Q: Let's start with the design as it stands. The target is the e9imm peptide from Streptomyces, and the binder is an antibody Fv with a heavy and a light chain. Both binder chains are numbered straight along the sequence, from 1.
Target sequence: MMTRGTAVAMVQKIMDGGCADDAEADGLLEALDRGLACPSGYICDLIFWPEGREPTAAEVVEQALTYKHLALRGSGRPVSG
Starting binder, heavy then light: VH: EVQLVESGGGLVQPGGSLRLSCAASGFTISSAFMHWVRQAPGKGLEWVGLIAPKFRRKIYDPKFQDRATISADNSKNTAYLQMNSLRAEDTAVYYCARLVNGHLQYWGQGTLVTVSS VL: DIQMTQSPSSLSASVGDRVTITCRASRDVYNRLNWYQQKPGKAPKVLIYYADRLKEGVPSRFSGSGSGTDYTLTISSLQPEDFATYYCLQGSYGTATFGQGTKVEIK

Predicted starting complex, target first:
Amino acid sequence: MMTRGTAVAMVQKIMDGGCADDAEADGLLEALDRGLACPSGYICDLIFWPEGREPTAAEVVEQALTYKHLALRGSGRPVSG
Amino acid sequence: EVQLVESGGGLVQPGGSLRLSCAASGFTISSAFMHWVRQAPGKGLEWVGLIAPKFRRKIYDPKFQDRATISADNSKNTAYLQMNSLRAEDTAVYYCARLVNGHLQYWGQGTLVTVSS
Amino acid sequence: DIQMTQSPSSLSASVGDRVTITCRASRDVYNRLNWYQQKPGKAPKVLIYYADRLKEGVPSRFSGSGSGTDYTLTISSLQPEDFATYYCLQGSYGTATFGQGTKVEIK
Repeated sequence: MMTRGTAVAMVQKIMDGGCADDAEADGLLEALDRGLACPSGYICDLIFWPEGREPTAAEVVEQALTYKHLALRGSGRPVSG
Repeated sequence: EVQLVESGGGLVQPGGSLRLSCAASGFTISSAFMHWVRQAPGKGLEWVGLIAPKFRRKIYDPKFQDRATISADNSKNTAYLQMNSLRAEDTAVYYCARLVNGHLQYWGQGTLVTVSS
Repeated sequence: DIQMTQSPSSLSASVGDRVTITCRASRDVYNRLNWYQQKPGKAPKVLIYYADRLKEGVPSRFSGSGSGTDYTLTISSLQPEDFATYYCLQGSYGTATFGQGTKVEIK
């Protein structure tokens, strides 16, 4: 099970440009989607299609955890901003 | 004032390449999400891809992945689109755009690329 | 990849008419759906973002609705300046896809 701390560190690496290439970034994004129980591509959307100001890595993880809540109640997601 | 100005369009032979520039002012592209969108004459809009220079990240529509390269030069505050192996169907106006708040808010005027023998 | 089907491809209407344009996505896009207006010779401009949020400066006769796979742009009372082509854009799953466009013409 992925911890919040591990998820934040992975998102921070992506947002710092710390991946060697796009293939590494894709791998981390896939692992984040699985580890936070998000649909494929969801974390990528939060980082690269931000709604409002650019989020922090912690905020990306918090938004991802909120998806789990909304998925249990149906469609639609909160929009930060 | 945010402005985007595309350049580098013109006539290109089939099989050739294009290299388009998107000069930005009023903001720093190094921290922006810059997109390329094209439109063939009389046709609809088609998303090509994006670059997020701060994240060292590029994402393309799969149909362009093999022959398009998006890049940025932060010192010139300019984004670029390179496309190779051009065909007649690549004739289009090419726009750059900046994403703000989940949407493409700022657009350049576009630059026309004509692929013709 | 996600297919966007926009309907109708064109329509004719009179000033004052209520106009409705729809986009259907091949799968859930989680309200990451924007509407753009484009006039001949001009770059597109955003009207609605995140399915139902009106962009500042856009007239309130424009509205967006929908969720999941089905989204609608409505113009409650068409004005002369609204004759244009309208596009939906989804930005989900790491990429973006435009609908094919709807041309709104004077009847």
How does this antibody sit on the target?

A: The heavy chain covers most of the site. In CDR-H1 and CDR-H2, F33, A52, F55 and I59 pack against target F48, while H35, L50 and CDR-H3's L99 pack on target W49. Around that greasy centre lie charges: heavy R57 and K58 form salt bridges with target D22, R57 also reaches D26, and K54 pairs with E54. The light chain works the other edge, around target D45, W49 and E51. The structures and the outcomes are both computed, not measured: every verdict on binding here is a prediction resting on a score of the modelled interface.

Q: The first variant has one change, N to R at position 101 of the heavy chain, in CDR-H3. What does that do?

A: In the parent sequence, N101 uses its side chain to hydrogen-bond the backbone of target G52. With arginine, predicted binding is much reduced, so the parent sequence stays. The model gives no trustworthy placement for R101, so its new contacts can't be read. A plausible reason is that a long, charged side chain doesn't fit where a small polar one did.

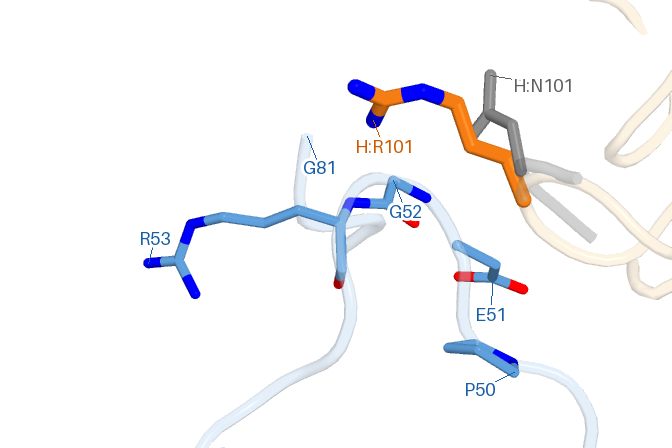
Heavy N101R, in orange over the gray asparagine and laid onto the earlier design's pose, with target residues P50, E51, G52, R53 and G81 in blue. Dashes in these pictures mark polar contacts in a single prediction; the text follows the consensus of the predictions, so the two can differ.

Q: Next come two changes together: K to R at position 58 of the heavy chain, in CDR-H2, and G to S at position 91 of the light chain, in CDR-L3. How does the pair fare?

A: K58 has a backbone hydrogen bond and a salt bridge to target D22, and G91 has only marginal contact with D45 and W49. The variant ranks higher, and both changes go into the new parent sequence. R58 keeps both links to D22 and also packs against it; S91 now packs on W49. Arginine keeps the positive charge that suits an aspartate, which probably helps, but the two changes aren't separated, so neither can claim the gain.

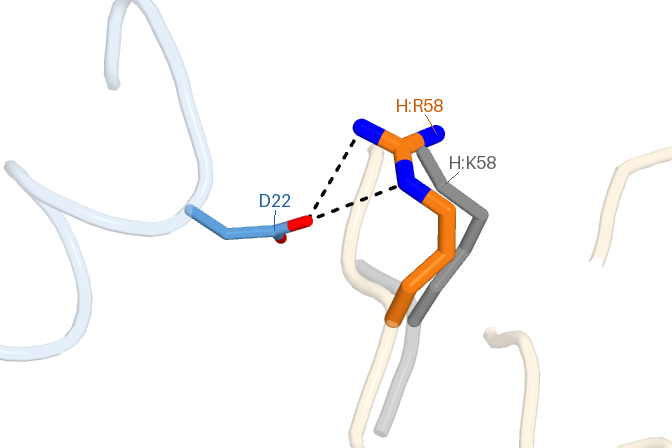
Heavy K58R beside target residue D22.

Q: What about R to N at position 32 of the light chain, in CDR-L1, with G to S at position 94, in CDR-L3?

A: R32 packs on target D45 and hydrogen-bonds the backbone of W49 through its side chain; G94 offers D45 a backbone hydrogen bond. Together these changes are predicted to be very harmful, and the parent sequence is kept. N32 turns to target S80 instead. S94 keeps the bond to D45 and adds packing on C44, while light Y30 loses its packing on Y67. The loss of arginine's reach and charge near D45 is a likely contributor, though the pairing leaves the blame shared.

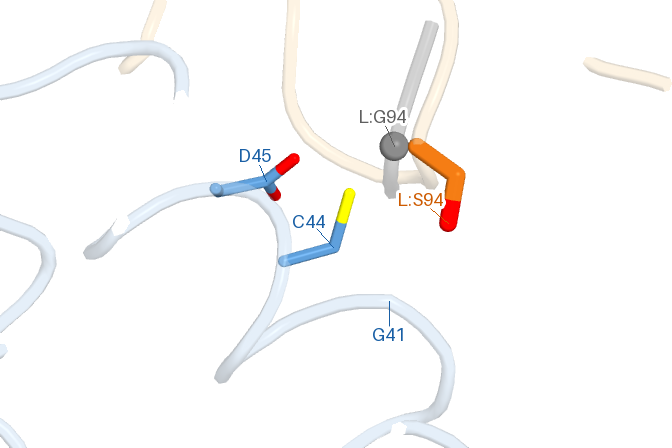
Light G94S near target residues G41, C44 and D45.

Q: Now Y to F at position 50 of the light chain, in CDR-L2, plus S to Y at position 92, in CDR-L3?

A: Y50 packs on target E51, and S92 only brushes D45. This variant is inferior by the score, so nothing carries forward. F50 still packs on E51, and Y92 reaches G41 and Y42. Light R32 and R53 even gain salt bridges, to D45 and E51. Against that, light Y93 and G94 lose their backbone hydrogen bonds to D45, and heavy R56 loses its bond to the backbone of G17. The bulk of Y92 may disturb its neighbours in the loop, but the two changes can't be told apart.

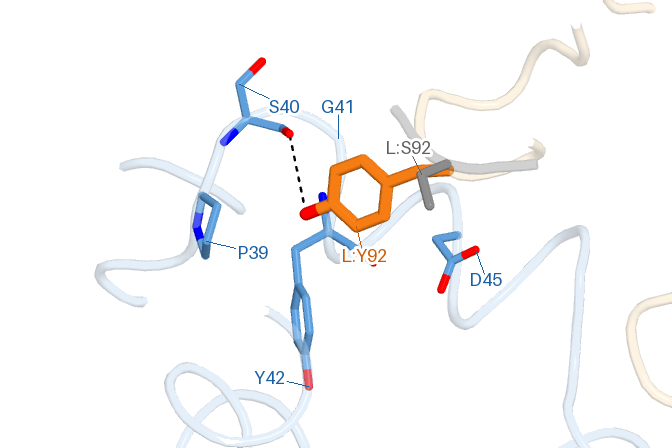
Light S92Y near target residues P39, S40, G41, Y42 and D45.

Q: Position 32 of the light chain again, R to N, this time with S to A at position 91. Does the new partner matter?

A: R32 still holds D45 and the W49 backbone in the parent sequence, and S91 packs on W49. Predicted binding is again much reduced, and the parent sequence stands. A91 keeps its packing on W49, whereas N32 lets go of D45 and W49 and contacts target R77, by hydrogen bond and packing. Asparagine has no positive charge to offer D45, which fits the drop, though S91A may contribute too.

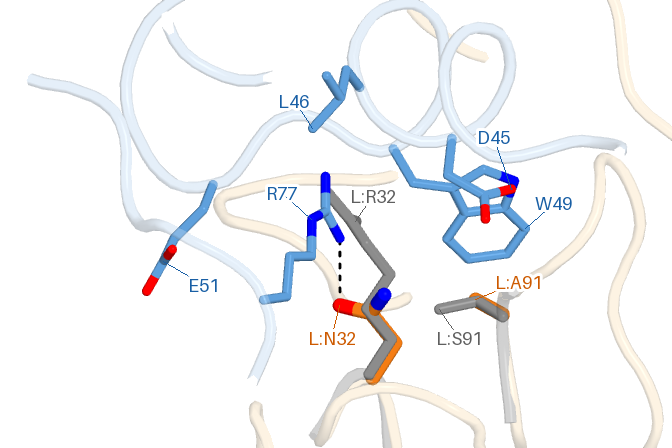
Light R32N and S91A near target residues D45, L46, W49, E51 and R77.

Q: Suppose the charge at light position 32 is reversed, R to E, alongside F to M at position 33 of the heavy chain, in CDR-H1?

A: F33 packs on target F48 and P50, and R32 has the contacts already described. The pair ranks far lower, and it is dropped. M33 still packs on both F48 and P50, but E32 puts a negative charge close to D45, also negative. Light Y93 and G94 lose their backbone bonds to D45; G94 finds the W49 backbone instead, and light Y30 bonds to Y67. Repulsion between like charges is the likeliest problem, with M33's share unknown.

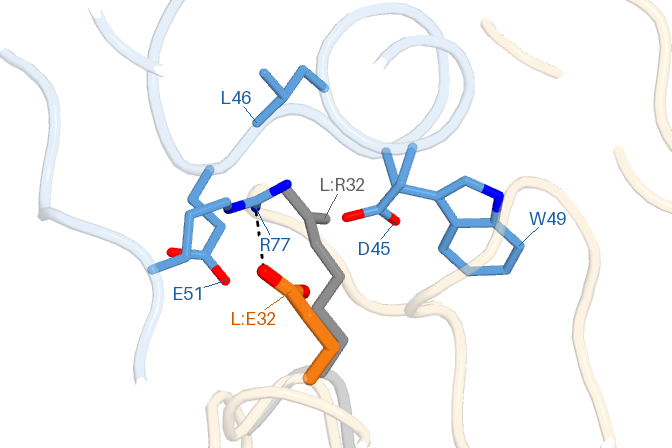
Light R32E near target residues D45, L46, W49, E51 and R77.

Q: And the same F to M at heavy position 33, with a small neutral residue at light position 32, R to S?

A: The starting contacts are the same: F33 on F48 and P50, R32 on D45 and the W49 backbone. Predicted binding is reduced, plainly but less drastically than with glutamate, and the parent sequence doesn't change. M33 holds its packing. S32 hydrogen-bonds target R77 rather than keeping arginine's contacts, and light R53 gains a salt bridge to E51 that doesn't rescue the variant. Serine is short and uncharged, so losing the match to D45 probably costs something; M33 may cost something as well.

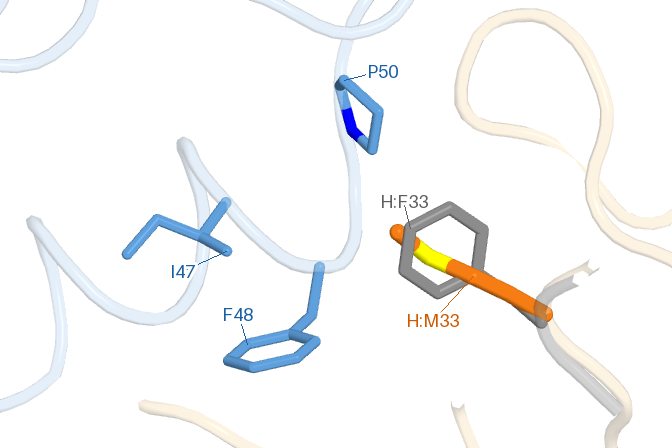
Heavy F33M near target residues I47, F48 and P50.

Q: Here is a single change: L to W at position 50 of the heavy chain, in CDR-H2. How does a much bigger side chain do there?

A: L50 packs on target W49. Tryptophan is predicted to be very harmful, and leucine stays. W50 packs on F48 instead of W49, and heavy A52 and I59 both lose their packing on F48. The simplest inference is that so large a side chain crowds its neighbours out.

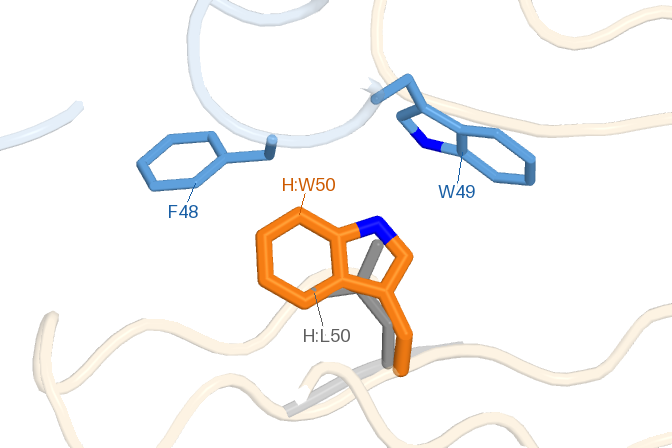
Heavy L50W near target residues F48 and W49.

Q: What if heavy position 58 goes from R to K, with L to P at position 99 in CDR-H3?

A: R58 bonds D22 through its backbone, packs on it and forms a salt bridge; L99 packs on W49. The variant falls far below the parent sequence, which is kept. K58 retains only the backbone bond to D22, and P99 hardly reaches W49. Heavy L104 picks up packing on W49, and light R53 a salt bridge to E51. Weaker charge pairing and a smaller greasy contact both fit the result, but their shares are unknown.

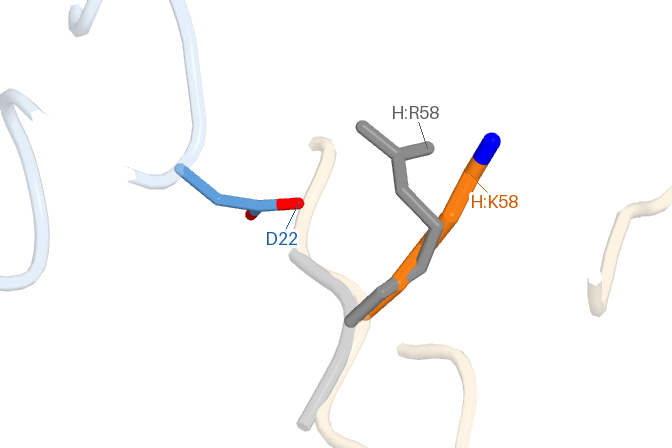
Heavy R58K beside target residue D22.

Q: Next, R to L at position 56 of the heavy chain, in CDR-H2, and G to R at position 102, in CDR-H3?

A: R56 packs on target G17 and hydrogen-bonds its backbone; G102 shares a backbone-to-backbone bond with P50. Predicted binding drops sharply, and neither change is kept. Yet R102 looks busy: it keeps the P50 bond, forms a salt bridge with D45, bonds the W49 backbone and packs on W49 and E51. L56 keeps only the packing on G17. Light R32 loses its bond to W49, Y50 its packing on E51, and Y93 its bond to D45. Perhaps the bulky R102 displaces the light chain's own contacts; the added ones evidently don't compensate.

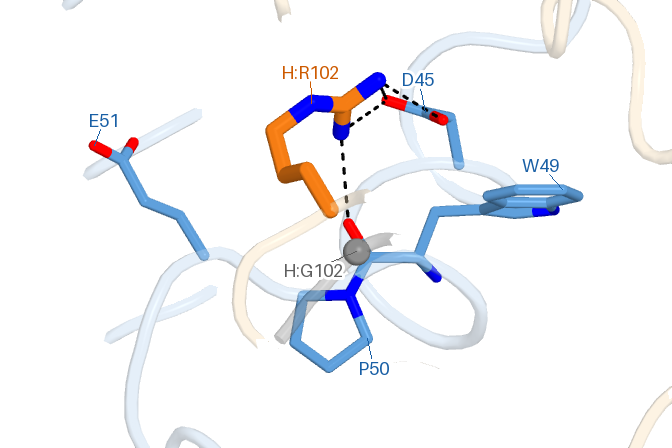
Heavy G102R near target residues D45, W49, P50 and E51.

Q: How about R to T at heavy position 56, with R to M at light position 32?

A: Both arginines have jobs in the parent sequence, R56 at G17 and R32 at D45 and the W49 backbone. The double change is predicted to be very harmful, so both arginines remain. Neither T56 nor M32 gets a reliable placement, so there are no new contacts to interpret. Both replacements remove a positive charge, which is a reasonable suspect beside an acidic target.

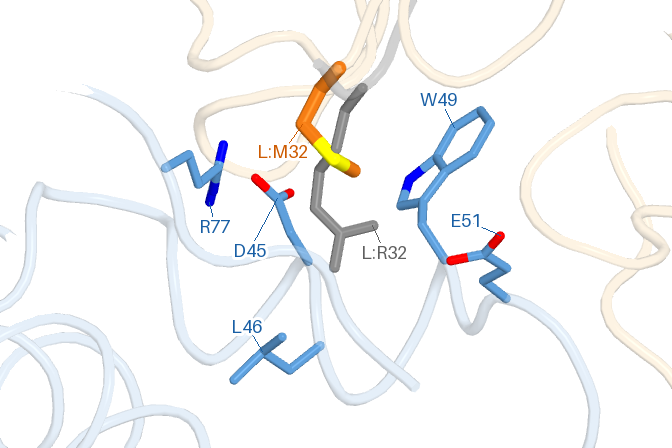
Light R32M near target residues D45, L46, W49, E51 and R77.

Q: Then K to D at position 54 of the heavy chain, in CDR-H2, and N to K at position 101?

A: K54 makes a salt bridge with target E54, and N101 bonds the backbone of G52. This variant ranks far lower, and the parent sequence is retained. The model can't settle where D54 or K101 goes. D54 would swap an attractive charge for one that repels E54, and K101 again brings a long charged side chain to the asparagine's place; either could hurt.

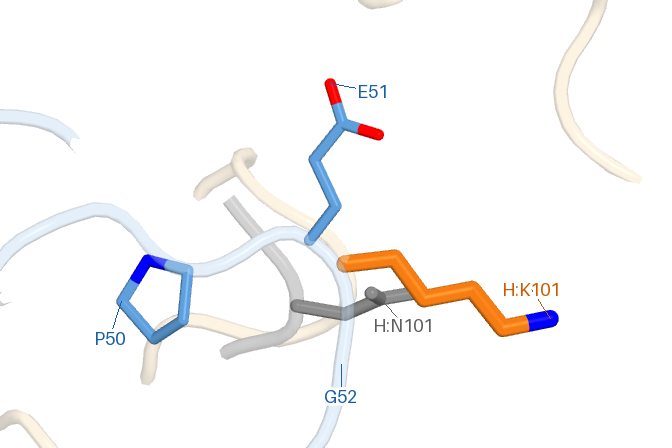
Heavy N101K near target residues P50, E51 and G52.

Q: A single light-chain change now: Y to H at position 93, in CDR-L3. What happens?

A: Y93 reaches target D45 through a backbone hydrogen bond. Predicted binding is improved, and H93 joins the parent sequence. The listed contact is the same as before, a backbone bond to D45, so the contacts don't explain the gain.

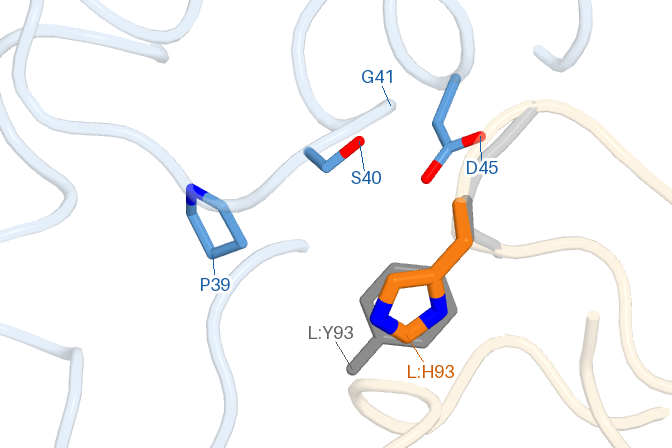
Light Y93H near target residues P39, S40, G41 and D45.

Q: And Y to L at position 30 of the light chain, in CDR-L1?

A: Y30 packs on target P39. The change is predicted to be harmless: binding comes out about the same, and the parent sequence keeps its tyrosine. L30 packs on Y42 instead, so one modest greasy contact seems to stand in for another.

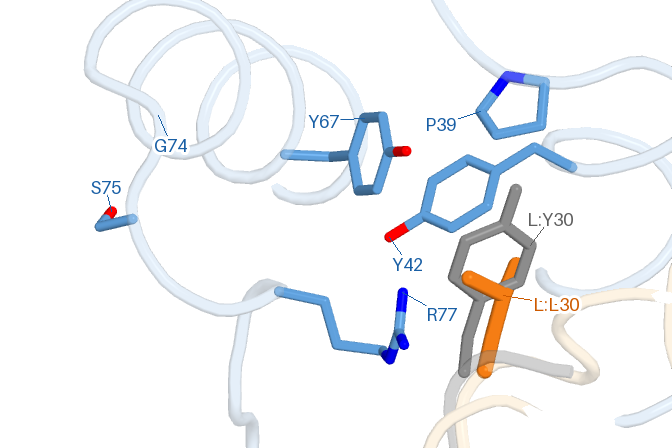
Light Y30L near target residues P39, Y42, Y67, G74, S75 and R77.

Q: Two heavy-chain changes next: F to L at position 33, and R to K at position 57 in CDR-H2. Do they hold up?

A: F33 packs on F48 and P50; R57 forms salt bridges with D22 and D26 and packs on A25 and F48. The variant is superior by the score, and both changes enter the parent sequence. L33 keeps both of its partners. K57 keeps both salt bridges and its packing, and now packs on D22 too. So the greasy and positive characters survive at their respective positions, but why the pair does better, and which change matters more, stays open.

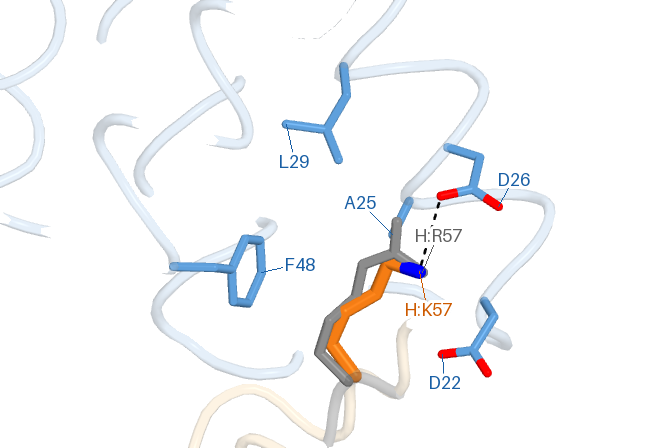
Heavy R57K near target residues D22, A25, D26, L29 and F48.

Q: Back to heavy position 50, with L to I. Is that gentle enough?

A: L50 packs on W49. Even this small change leaves predicted binding reduced, and leucine stays. I50 loses W49 and has only a faint touch on F48. Heavy W47 and I59 also come off W49, and light Y50 loses its bond to the E51 backbone, while light A96 gains packing on W49. Isoleucine is as greasy as leucine, so the side chain's shape probably matters here.

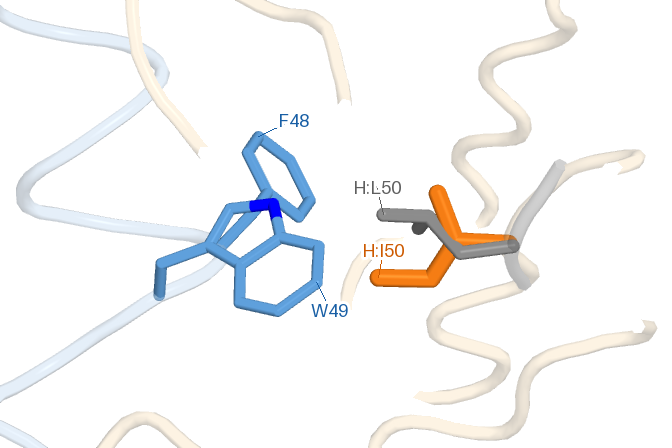
Heavy L50I near target residues F48 and W49.

Q: What about two aromatics, N to F at heavy position 101 and H to W at light position 93?

A: N101 bonds the G52 backbone, and H93 has its backbone bond to D45. The pair ranks lower, and the parent sequence holds. F101 packs on target G52 and R53 but has no polar group in its side chain to replace the lost bond. W93 keeps the D45 bond and adds packing on P39, while light Y30 loses Y42. The missing hydrogen bond may explain part of the drop; W93's part is unresolved.

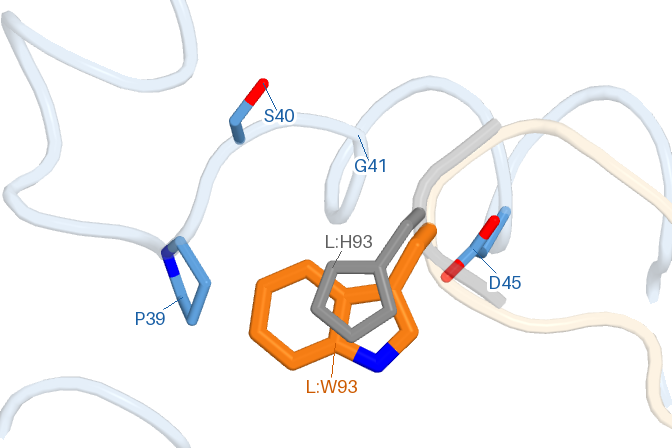
Light H93W near target residues P39, S40, G41 and D45.

Q: And light position 30 once more, Y to Q?

A: Y30 packs on target Y42 in the current parent sequence. Predicted binding is unchanged, and tyrosine is kept. Q30 packs on Y42 as well, so a polar side chain seems to serve about as well as an aromatic one here.

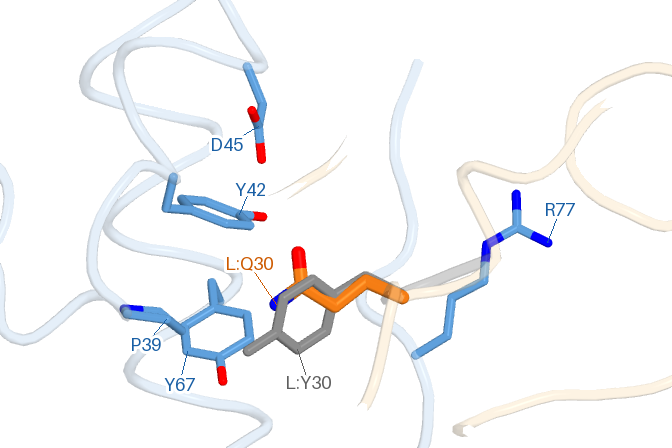
Light Y30Q near target residues P39, Y42, D45, Y67 and R77.

Q: Which design stands at the end, and how does it compare with the start?

A: The best is the parent sequence carrying heavy F33L, R57K and K58R with light G91S and Y93H. It is predicted to bind far better than the starting design, and its modelled interface is confident.
Final binder, heavy then light: VH: EVQLVESGGGLVQPGGSLRLSCAASGFTISSALMHWVRQAPGKGLEWVGLIAPKFRKRIYDPKFQDRATISADNSKNTAYLQMNSLRAEDTAVYYCARLVNGHLQYWGQGTLVTVSS VL: DIQMTQSPSSLSASVGDRVTITCRASRDVYNRLNWYQQKPGKAPKVLIYYADRLKEGVPSRFSGSGSGTDYTLTISSLQPEDFATYYCLQSSHGTATFGQGTKVEIK

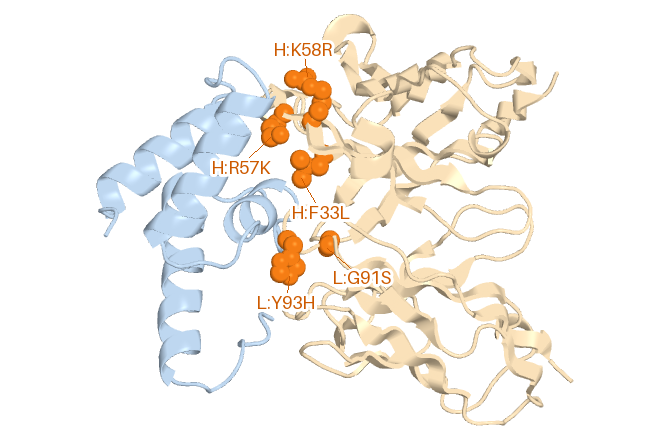
The whole final complex, with the target in pale blue, the binder in pale orange and the side chains that differ from the start as orange spheres.

Q: So what does this target want from a binder?

A: The predictions favor a greasy centre ringed by positive charge. Target F48, W49 and P50 want hydrophobic partners. Heavy position 50 is the strictest: leucine beats both tryptophan and isoleucine, each tested alone. Heavy 33 accepts leucine, in a pair that ranks higher; methionine keeps the same packing, but appears only in losing pairs. L99 is best left on W49, since proline there belongs to a failed pair.

Target D22 and D26 want positive side chains at heavy 57 and 58. Lysine at 57 and arginine at 58 are the favored choices, though both arrive in pairs. Keeping heavy K54 opposite E54 is sensible too, as aspartate there is part of a large loss. On the light chain, R32 looks important beside D45: asparagine, glutamate, serine and methionine all rank lower, always with a second change. A negative charge there is especially unattractive.

Heavy N101 suits a small polar side chain that can bond the G52 backbone. Arginine alone is very harmful, and lysine and phenylalanine appear only in losing pairs. Light 93 favors histidine over tyrosine, for reasons the contacts don't show, while light 30 is forgiving. Be wary of bulk at heavy G102 and light S92, and of replacing heavy R56, though none of these is tested alone. Above all, new contacts don't guarantee a better prediction if they cost the ones already in place.